Nanobody edits against a Cupin 2 conserved barrel domain-containing protein

The target is a Cupin 2 conserved barrel domain-containing protein, and its sequence is: MMKVEPKQFGKLNGSLYSFEEVGDTLPMHDHSEGGVHVTFILSGSFRIHGGGWEMVSKAGAFIDWEPGQFHEFIALEPNSRCLNVLKNVLPIVEPFPPGA

The binder is a nanobody, and its starting sequence, the first parent sequence, is: EVQLVESGGGLVQPGGSLRLSCAASGRGFGTLNLAWFRQAPGQEREFVAGIDHTGLDFLYADSVRGRFTNSRDNSKNTLYLQMNSLRAEDTAVYYCAASLSKPLLDIFRNPGDAYWGQGTLVTVSS

Co-folded model of the target and the binder:
Amino acid sequence: MMKVEPKQFGKLNGSLYSFEEVGDTLPMHDHSEGGVHVTFILSGSFRIHGGGWEMVSKAGAFIDWEPGQFHEFIALEPNSRCLNVLKNVLPIVEPFPPGA
Amino acid sequence: EVQLVESGGGLVQPGGSLRLSCAASGRGFGTLNLAWFRQAPGQEREFVAGIDHTGLDFLYADSVRGRFTNSRDNSKNTLYLQMNSLRAEDTAVYYCAASLSKPLLDIFRNPGDAYWGQGTLVTVSS
Repeated sequence: MMKVEPKQFGKLNGSLYSFEEVGDTLPMHDHSEGGVHVTFILSGSFRIHGGGWEMVSKAGAFIDWEPGQFHEFIALEPNSRCLNVLKNVLPIVEPFPPGA
Repeated sequence: EVQLVESGGGLVQPGGSLRLSCAASGRGFGTLNLAWFRQAPGQEREFVAGIDHTGLDFLYADSVRGRFTNSRDNSKNTLYLQMNSLRAEDTAVYYCAASLSKPLLDIFRNPGDAYWGQGTLVTVSS
């Protein structure tokens, strides 16, 4: 079972994802969520699929996502956790600045 | 700066295996994000595999996943590519690339200002 817990770090919002079992999945994510975000691998390890690629990321790693980089997370170890943090500090109704 | 020298290319039958090496010299190896690219005749250079400077992120093109494994040995300043279950479409010149600052997914999309080796030829032929 995959669980999601909202987190807040000052002005930045995030989500903690906890994957209890091997094979627990955060399904393919699209860029329509509008976020420029970073994923921190907190524990365990993940297989991550995207457009034309596959990544294996271990605890201690981070991935700095560009808009439109679809990705899906699959836990490779029990009790794998990752933290997703939105980098965008602008109001959601405004266009993202270049390079955000 | 960084100098990269590939070796280990050669002629191999389909289904065979080959191990490529990329020896690095110059700027500190442990800070480099490293990748393999390949270029077949008449084709654009394409990403094959990468490993970040921490050794915690491993990236593979879909065309090679499950068949190729990249690794790094910081004590020998060397990047490796183990190629198994080789196919005719794997025939290419294989290049090592290094970046000091560019994340693996950025190298995948556009290697940009990466340092490059001269390449080693792999031919897969029945």

Everything here is computed: the structures are models, and each change in binding is judged by how confident a structure prediction model is in the interface, with nothing tested in the lab. Residues are numbered sequentially along each chain as shown, not by an antibody scheme.

1. The first mutant carries L59R, in CDR2. If I had to sum up this edit in a word, it would be worse, as a prediction. In the parent sequence, the binder's Leu59 rests against the target's Trp53 and Met55, two large nonpolar side chains. With Arg59 the model no longer settles on a trustworthy placement, so no new contacts can be read. Arginine probably brings a charge to a place that offers it no partner. The parent sequence stays as it is.

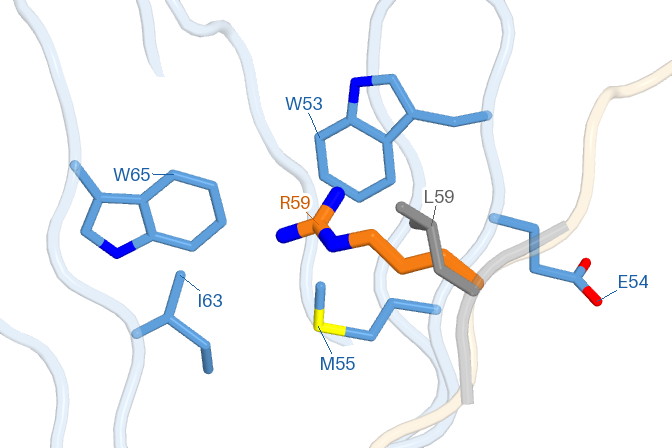
Close-up of L59R, with the old side chain in gray, the new one in orange and the target's Trp53, Glu54, Met55, Ile63 and Trp65 in blue. Dashes in these pictures mark polar contacts in a single prediction; a bond that most other predictions lack is treated as absent in the text.

2. The next mutant carries L56S, also in CDR2. When this edit is introduced into the parent sequence, predicted binding to the target is weakened. The binder's Leu56 does two jobs: its backbone hydrogen-bonds to the backbone of the target's Lys58, and its side chain lies over Lys58, Gly60 and Ala61. The model gives no reliable position for Ser56. Serine is small and polar, so it likely cannot replace leucine's nonpolar cover. The edit is dropped.

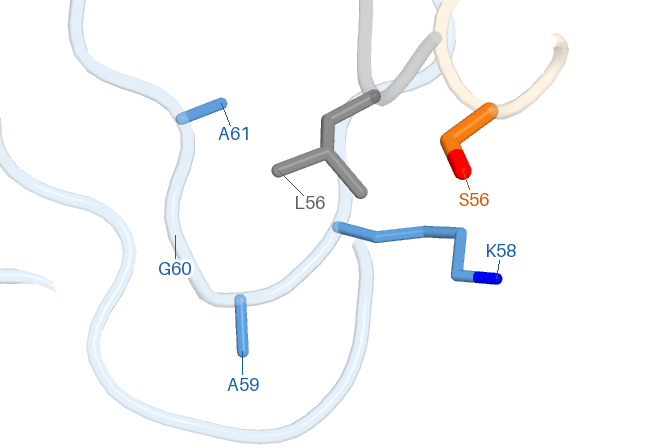
Close-up of L56S, with the target's Lys58, Ala59, Gly60 and Ala61.

3. This mutant returns to position 59 with L59H. When the edit is applied, contact with the target is expected to weaken. The leucine being replaced touches the target's Trp53 and Met55, and His59 gets no dependable placement against them. Histidine has an aromatic ring, but it is also polar, which probably suits this nonpolar contact less well than leucine does. Leu59 remains in the parent sequence.

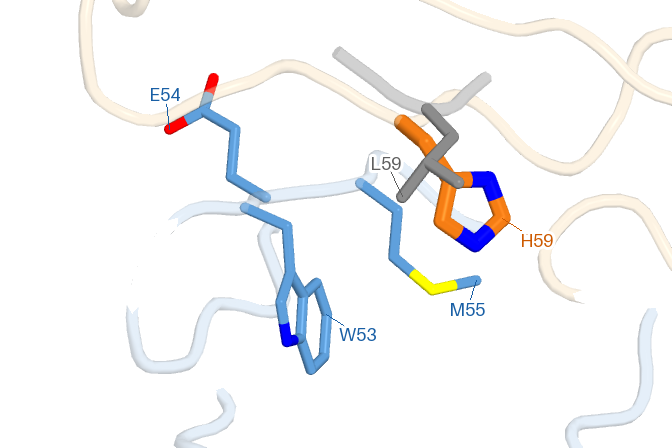
Close-up of L59H, with the target's Trp53, Glu54 and Met55.

4. Here the edit is L105N, in CDR3. In the L105N variant, recognition of the target is predicted to be poorer. The binder's Leu105 sits among three large target side chains, Trp53, Met55 and Trp65. Once asparagine takes its place, the model cannot position the interface with confidence. The likely reason is polarity: an amide group gains little from such nonpolar surroundings and gives up leucine's contact with them. Leu105 is kept.

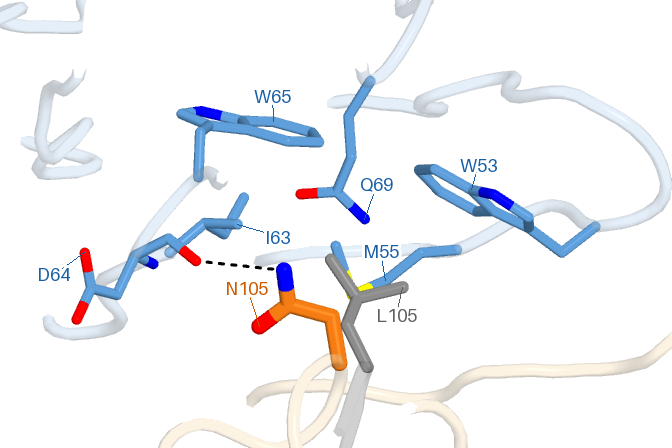
Close-up of L105N, with the target's Trp53, Met55, Ile63, Asp64, Trp65 and Gln69.

5. The edit in this mutant is L56Y. Predicted binding to the target is what is examined, and the result is a loss relative to the parent sequence. Leu56 pairs its backbone with that of the target's Lys58 and covers Lys58, Gly60 and Ala61 with its side chain. Tyr56 has no pose firm enough to interpret. Tyrosine is much bulkier than leucine, and that size may be hard to fit here. The parent sequence is unchanged.

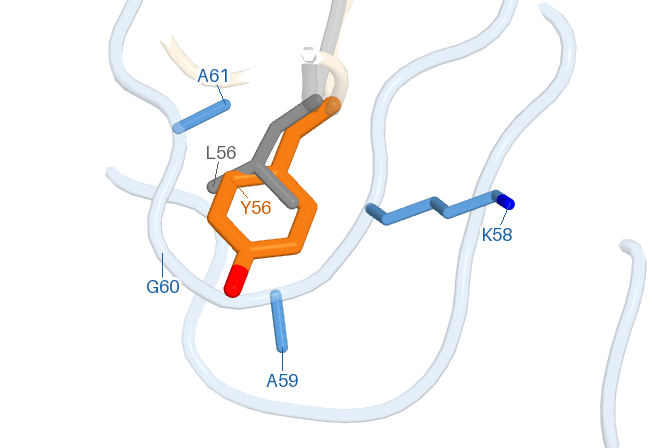
Close-up of L56Y, with the target's Lys58, Ala59, Gly60 and Ala61.

6. The same position now takes tryptophan, as L56W. In a word, the edit is worse, again as a prediction. The contacts at stake are those of Leu56 with the target's Lys58, Gly60 and Ala61, including the backbone pairing to Lys58. The model does not place Trp56 reliably enough to say which of them survive. Tryptophan is the largest side chain of all, so bulk is again the plausible problem. Leu56 stays.

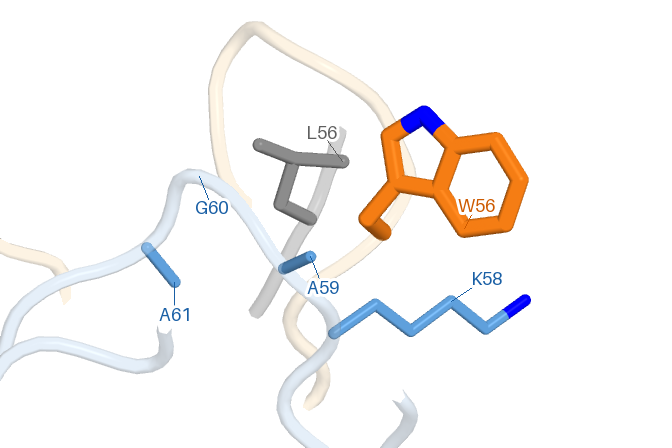
Close-up of L56W, with the target's Lys58, Ala59, Gly60 and Ala61.

7. This mutant carries F108Y, in CDR3. When the edit is introduced into the parent sequence, predicted binding to the target is improved. The binder's Phe108 lies against the target's Trp53. Tyr108 keeps that contact, and its side chain adds a hydrogen bond to the backbone of the target's Gly51. The two residues differ only by a hydroxyl group, so the added bond is the likely source of the gain. F108Y is carried forward, and the parent sequence now has Tyr108.

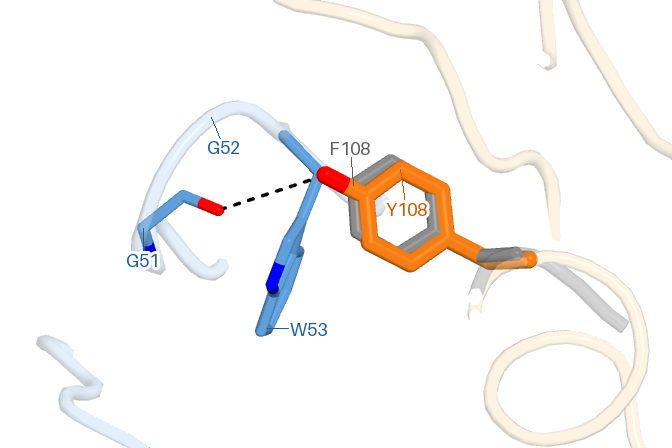
Close-up of F108Y, with the target's Gly51, Gly52 and Trp53.

8. On the new parent sequence, the edit is L59F. When it is applied, contact with the target is expected to weaken, and by a large margin. Leu59 still touches the target's Trp53 and Met55, while Phe59 has no position the model trusts. Phenylalanine is nonpolar, so polarity cannot be the objection this time. Its larger, flat ring may simply fit the space less well than leucine. Leu59 is retained.

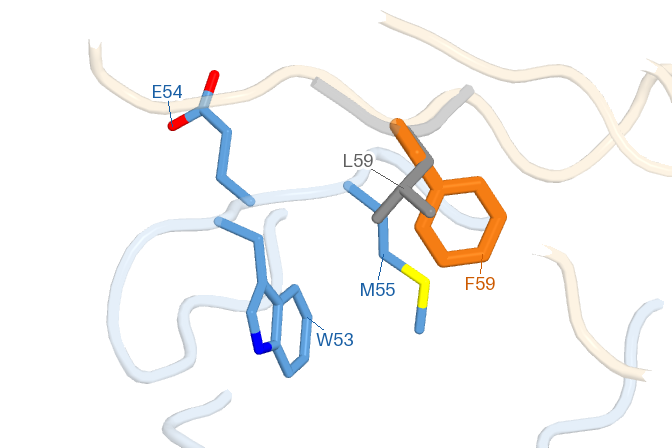
Close-up of L59F, with the target's Trp53, Glu54 and Met55.

9. The edit here is L105V, a small step from one nonpolar side chain to another. In the L105V variant, recognition of the target is predicted to be much poorer. Leu105 reaches the target's Trp53, Met55 and Trp65, and no dependable set of contacts replaces these with Val105. Valine is shorter than leucine, so it probably fills the space between those residues less completely. The parent sequence keeps Leu105.

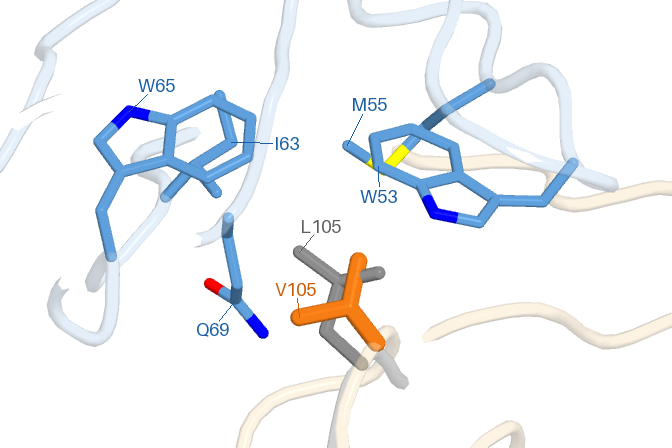
Close-up of L105V, with the target's Trp53, Met55, Ile63, Trp65 and Gln69.

10. The next mutant goes larger at the same position, with L105Y. Predicted binding to the target is examined once more, and the result is a large loss relative to the parent sequence. The leucine touches the target's Trp53, Met55 and Trp65, but the model cannot say with any confidence where Tyr105 goes. Tyrosine is both bulkier and more polar than leucine, and either property could count against it. The edit is not kept.

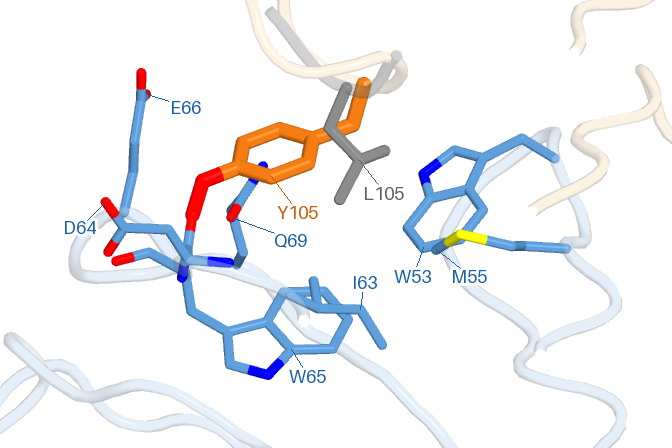
Close-up of L105Y, with the target's Trp53, Met55, Ile63, Asp64, Trp65, Glu66 and Gln69.

11. This mutant carries L105W. Summed up in a word, the edit is worse, and the predicted drop is large. The target's Trp53, Met55 and Trp65 are again the residues that Leu105 contacts in the parent sequence, and Trp105 leaves the model without a firm pose against them. Two tryptophans on the target might seem to invite a third, but its size is probably too great for this spot. Leu105 stays in place.

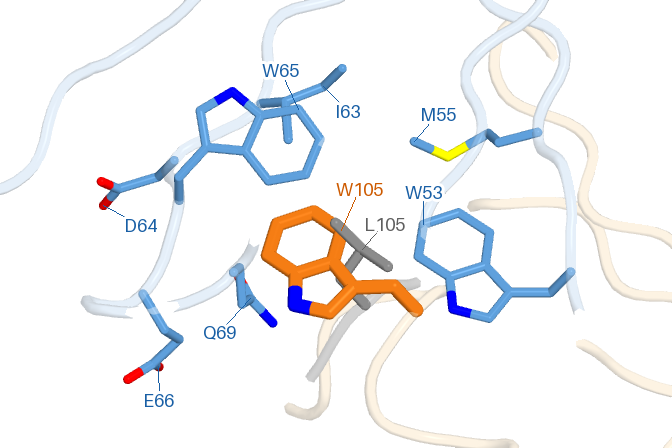
Close-up of L105W, with the target's Trp53, Met55, Ile63, Asp64, Trp65, Glu66 and Gln69.

12. The edit is now F58Y, in CDR2, which adds a hydroxyl group just as F108Y does. When it is introduced into the parent sequence, predicted binding to the target is greatly weakened. The one contact modelled for Phe58 in this parent sequence is a backbone-to-backbone hydrogen bond with the target's Val56, which does not depend on the side chain. Tyr58 has no reliable pose, so the contacts do not explain the size of the loss. Phe58 is kept.

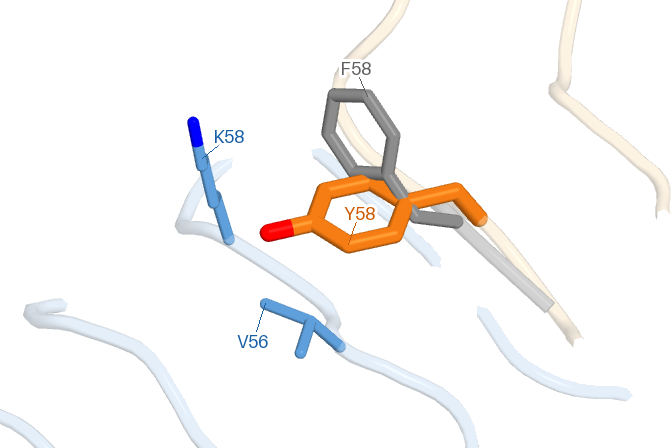
Close-up of F58Y, with the target's Val56 and Lys58.

13. This mutant carries R109Y, in CDR3. When the edit is applied, contact with the target is expected to strengthen. Arg109 hydrogen-bonds to the target's Gln69. Tyr109 instead lies against Gln69 and forms a hydrogen bond to Trp53, so one residue now engages two. Tyrosine's mix of aromatic ring and hydroxyl plausibly suits both. Elsewhere, the binder's Asp106 no longer sits close to the target's like-charged Glu66, which may also help. The parent sequence now has Tyr108 and Tyr109.

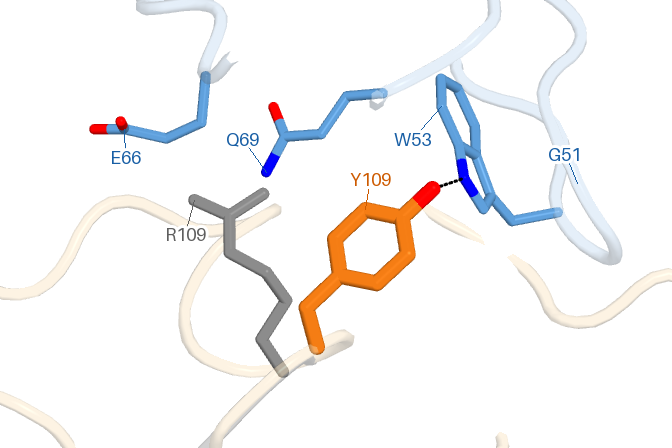
Close-up of R109Y, with the target's Gly51, Trp53, Glu66 and Gln69.

14. The new tyrosine is replaced in turn, by Y109L. In the Y109L variant, recognition of the target is predicted to be much poorer. Tyr109 hydrogen-bonds to the target's Trp53 and lies against Gln69. Leucine has no polar group on its side chain, so it cannot make that hydrogen bond, which probably accounts for part of the loss. The model offers no trustworthy pose to show what else changes. Tyr109 remains.

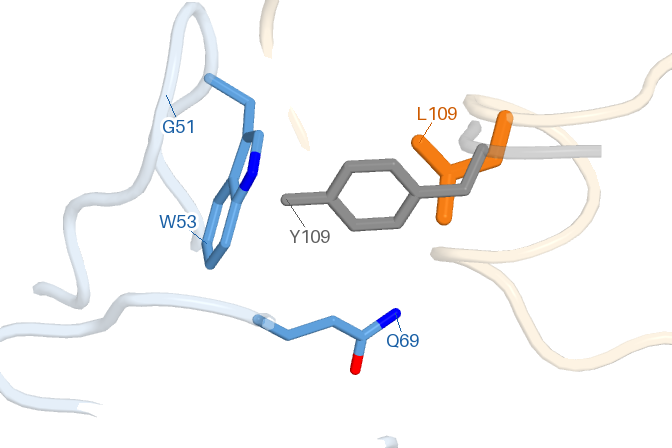
Close-up of Y109L, with the target's Gly51, Trp53 and Gln69.

15. Back in CDR2, the edit is L56F. Predicted binding to the target is examined, and the result is a loss relative to the parent sequence. This time the pose is clear enough to read. Phe56 keeps the backbone pairing with the target's Lys58 and still covers Lys58 and Gly60, but it loses contact with Ala61. The larger ring probably follows this surface less closely than leucine does. Leu56 is retained.

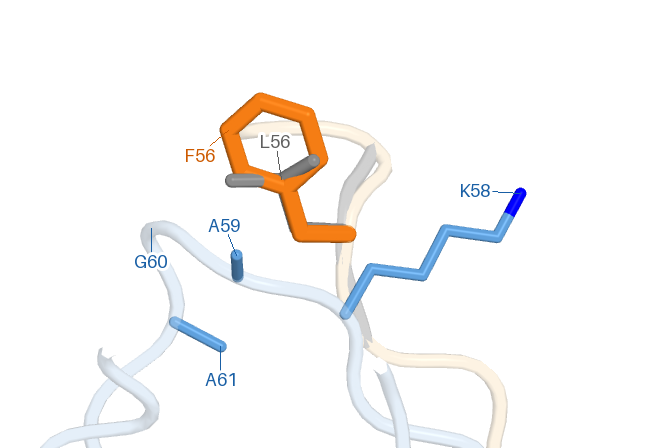
Close-up of L56F, with the target's Lys58, Ala59, Gly60 and Ala61.

16. The edit in this mutant is Y109W. In a word, it is worse by prediction. Trp109 still lies against the target's Gln69, but the hydrogen bond that Tyr109 makes to the target's Trp53 is gone. Aromatic contact is therefore preserved while a polar one is lost, and that lost bond is the likeliest reason for the drop. The parent sequence keeps Tyr109.

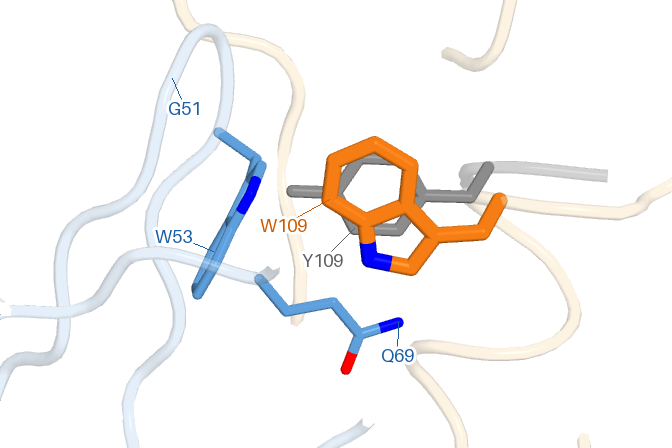
Close-up of Y109W, with the target's Gly51, Trp53 and Gln69.

17. This mutant carries D57N, in CDR2. When the edit is introduced into the parent sequence, predicted binding to the target is greatly improved. Asp57 hydrogen-bonds to the target's Ser57. Asn57 keeps that bond, adds another from its side chain to the backbone of Phe62, and rests against Met55. An uncharged amide probably suits this mixed setting better than a carboxylate. The binder's Phe58 also gains contact with Lys58, while Asp106 is again close to Glu66, an unfavorable pairing that evidently does not cancel the gain. D57N is carried forward.

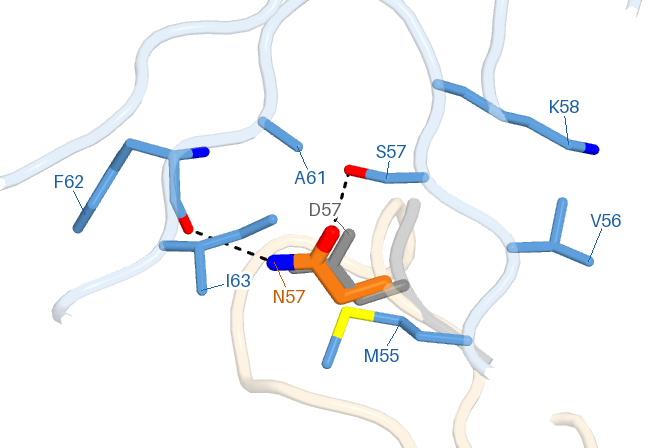
Close-up of D57N, with the target's Met55, Val56, Ser57, Lys58, Ala61, Phe62 and Ile63.

The best design overall is this last mutant, which combines F108Y, R109Y and D57N and is predicted to bind far better than the starting sequence: EVQLVESGGGLVQPGGSLRLSCAASGRGFGTLNLAWFRQAPGQEREFVAGIDHTGLNFLYADSVRGRFTNSRDNSKNTLYLQMNSLRAEDTAVYYCAASLSKPLLDIYYNPGDAYWGQGTLVTVSS

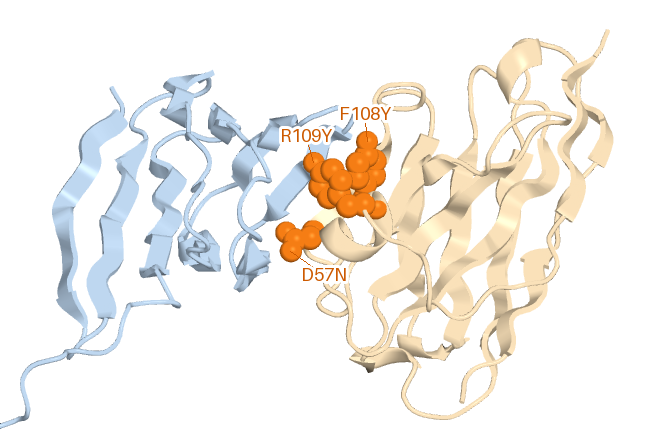
The whole final complex, with the target in pale blue, the binder in pale orange and the side chains that differ from the start as orange spheres.

What this target wants from a binder, as far as the predictions go, is a close nonpolar fit with a few well-placed hydrogen bonds. Leucine is favored at three binder positions: 56, over the target's Lys58, Gly60 and Ala61; 59, against Trp53 and Met55; and 105, among Trp53, Met55 and Trp65. Every replacement tried there is predicted to be worse, whether polar or simply a different size, so being nonpolar is not enough.

Around these leucines, the predictions favor uncharged side chains that can hydrogen-bond. Tyrosine does better than phenylalanine at 108, where it reaches the backbone of Gly51, and better than arginine at 109, where it engages Trp53 and Gln69. Leucine and tryptophan both fall short of it at 109. Asparagine is preferred to aspartate at 57. An added hydroxyl is no general remedy, though: at 58 phenylalanine is favored over tyrosine, for reasons the contacts leave open.

The binder's framework residues Tyr60, Asp62 and Arg65 also make contacts, including a salt bridge from Arg65 to Glu54, but no edit tests them. Asp106, close to the like-charged Glu66, is untested too, so whether changing it would help remains unknown.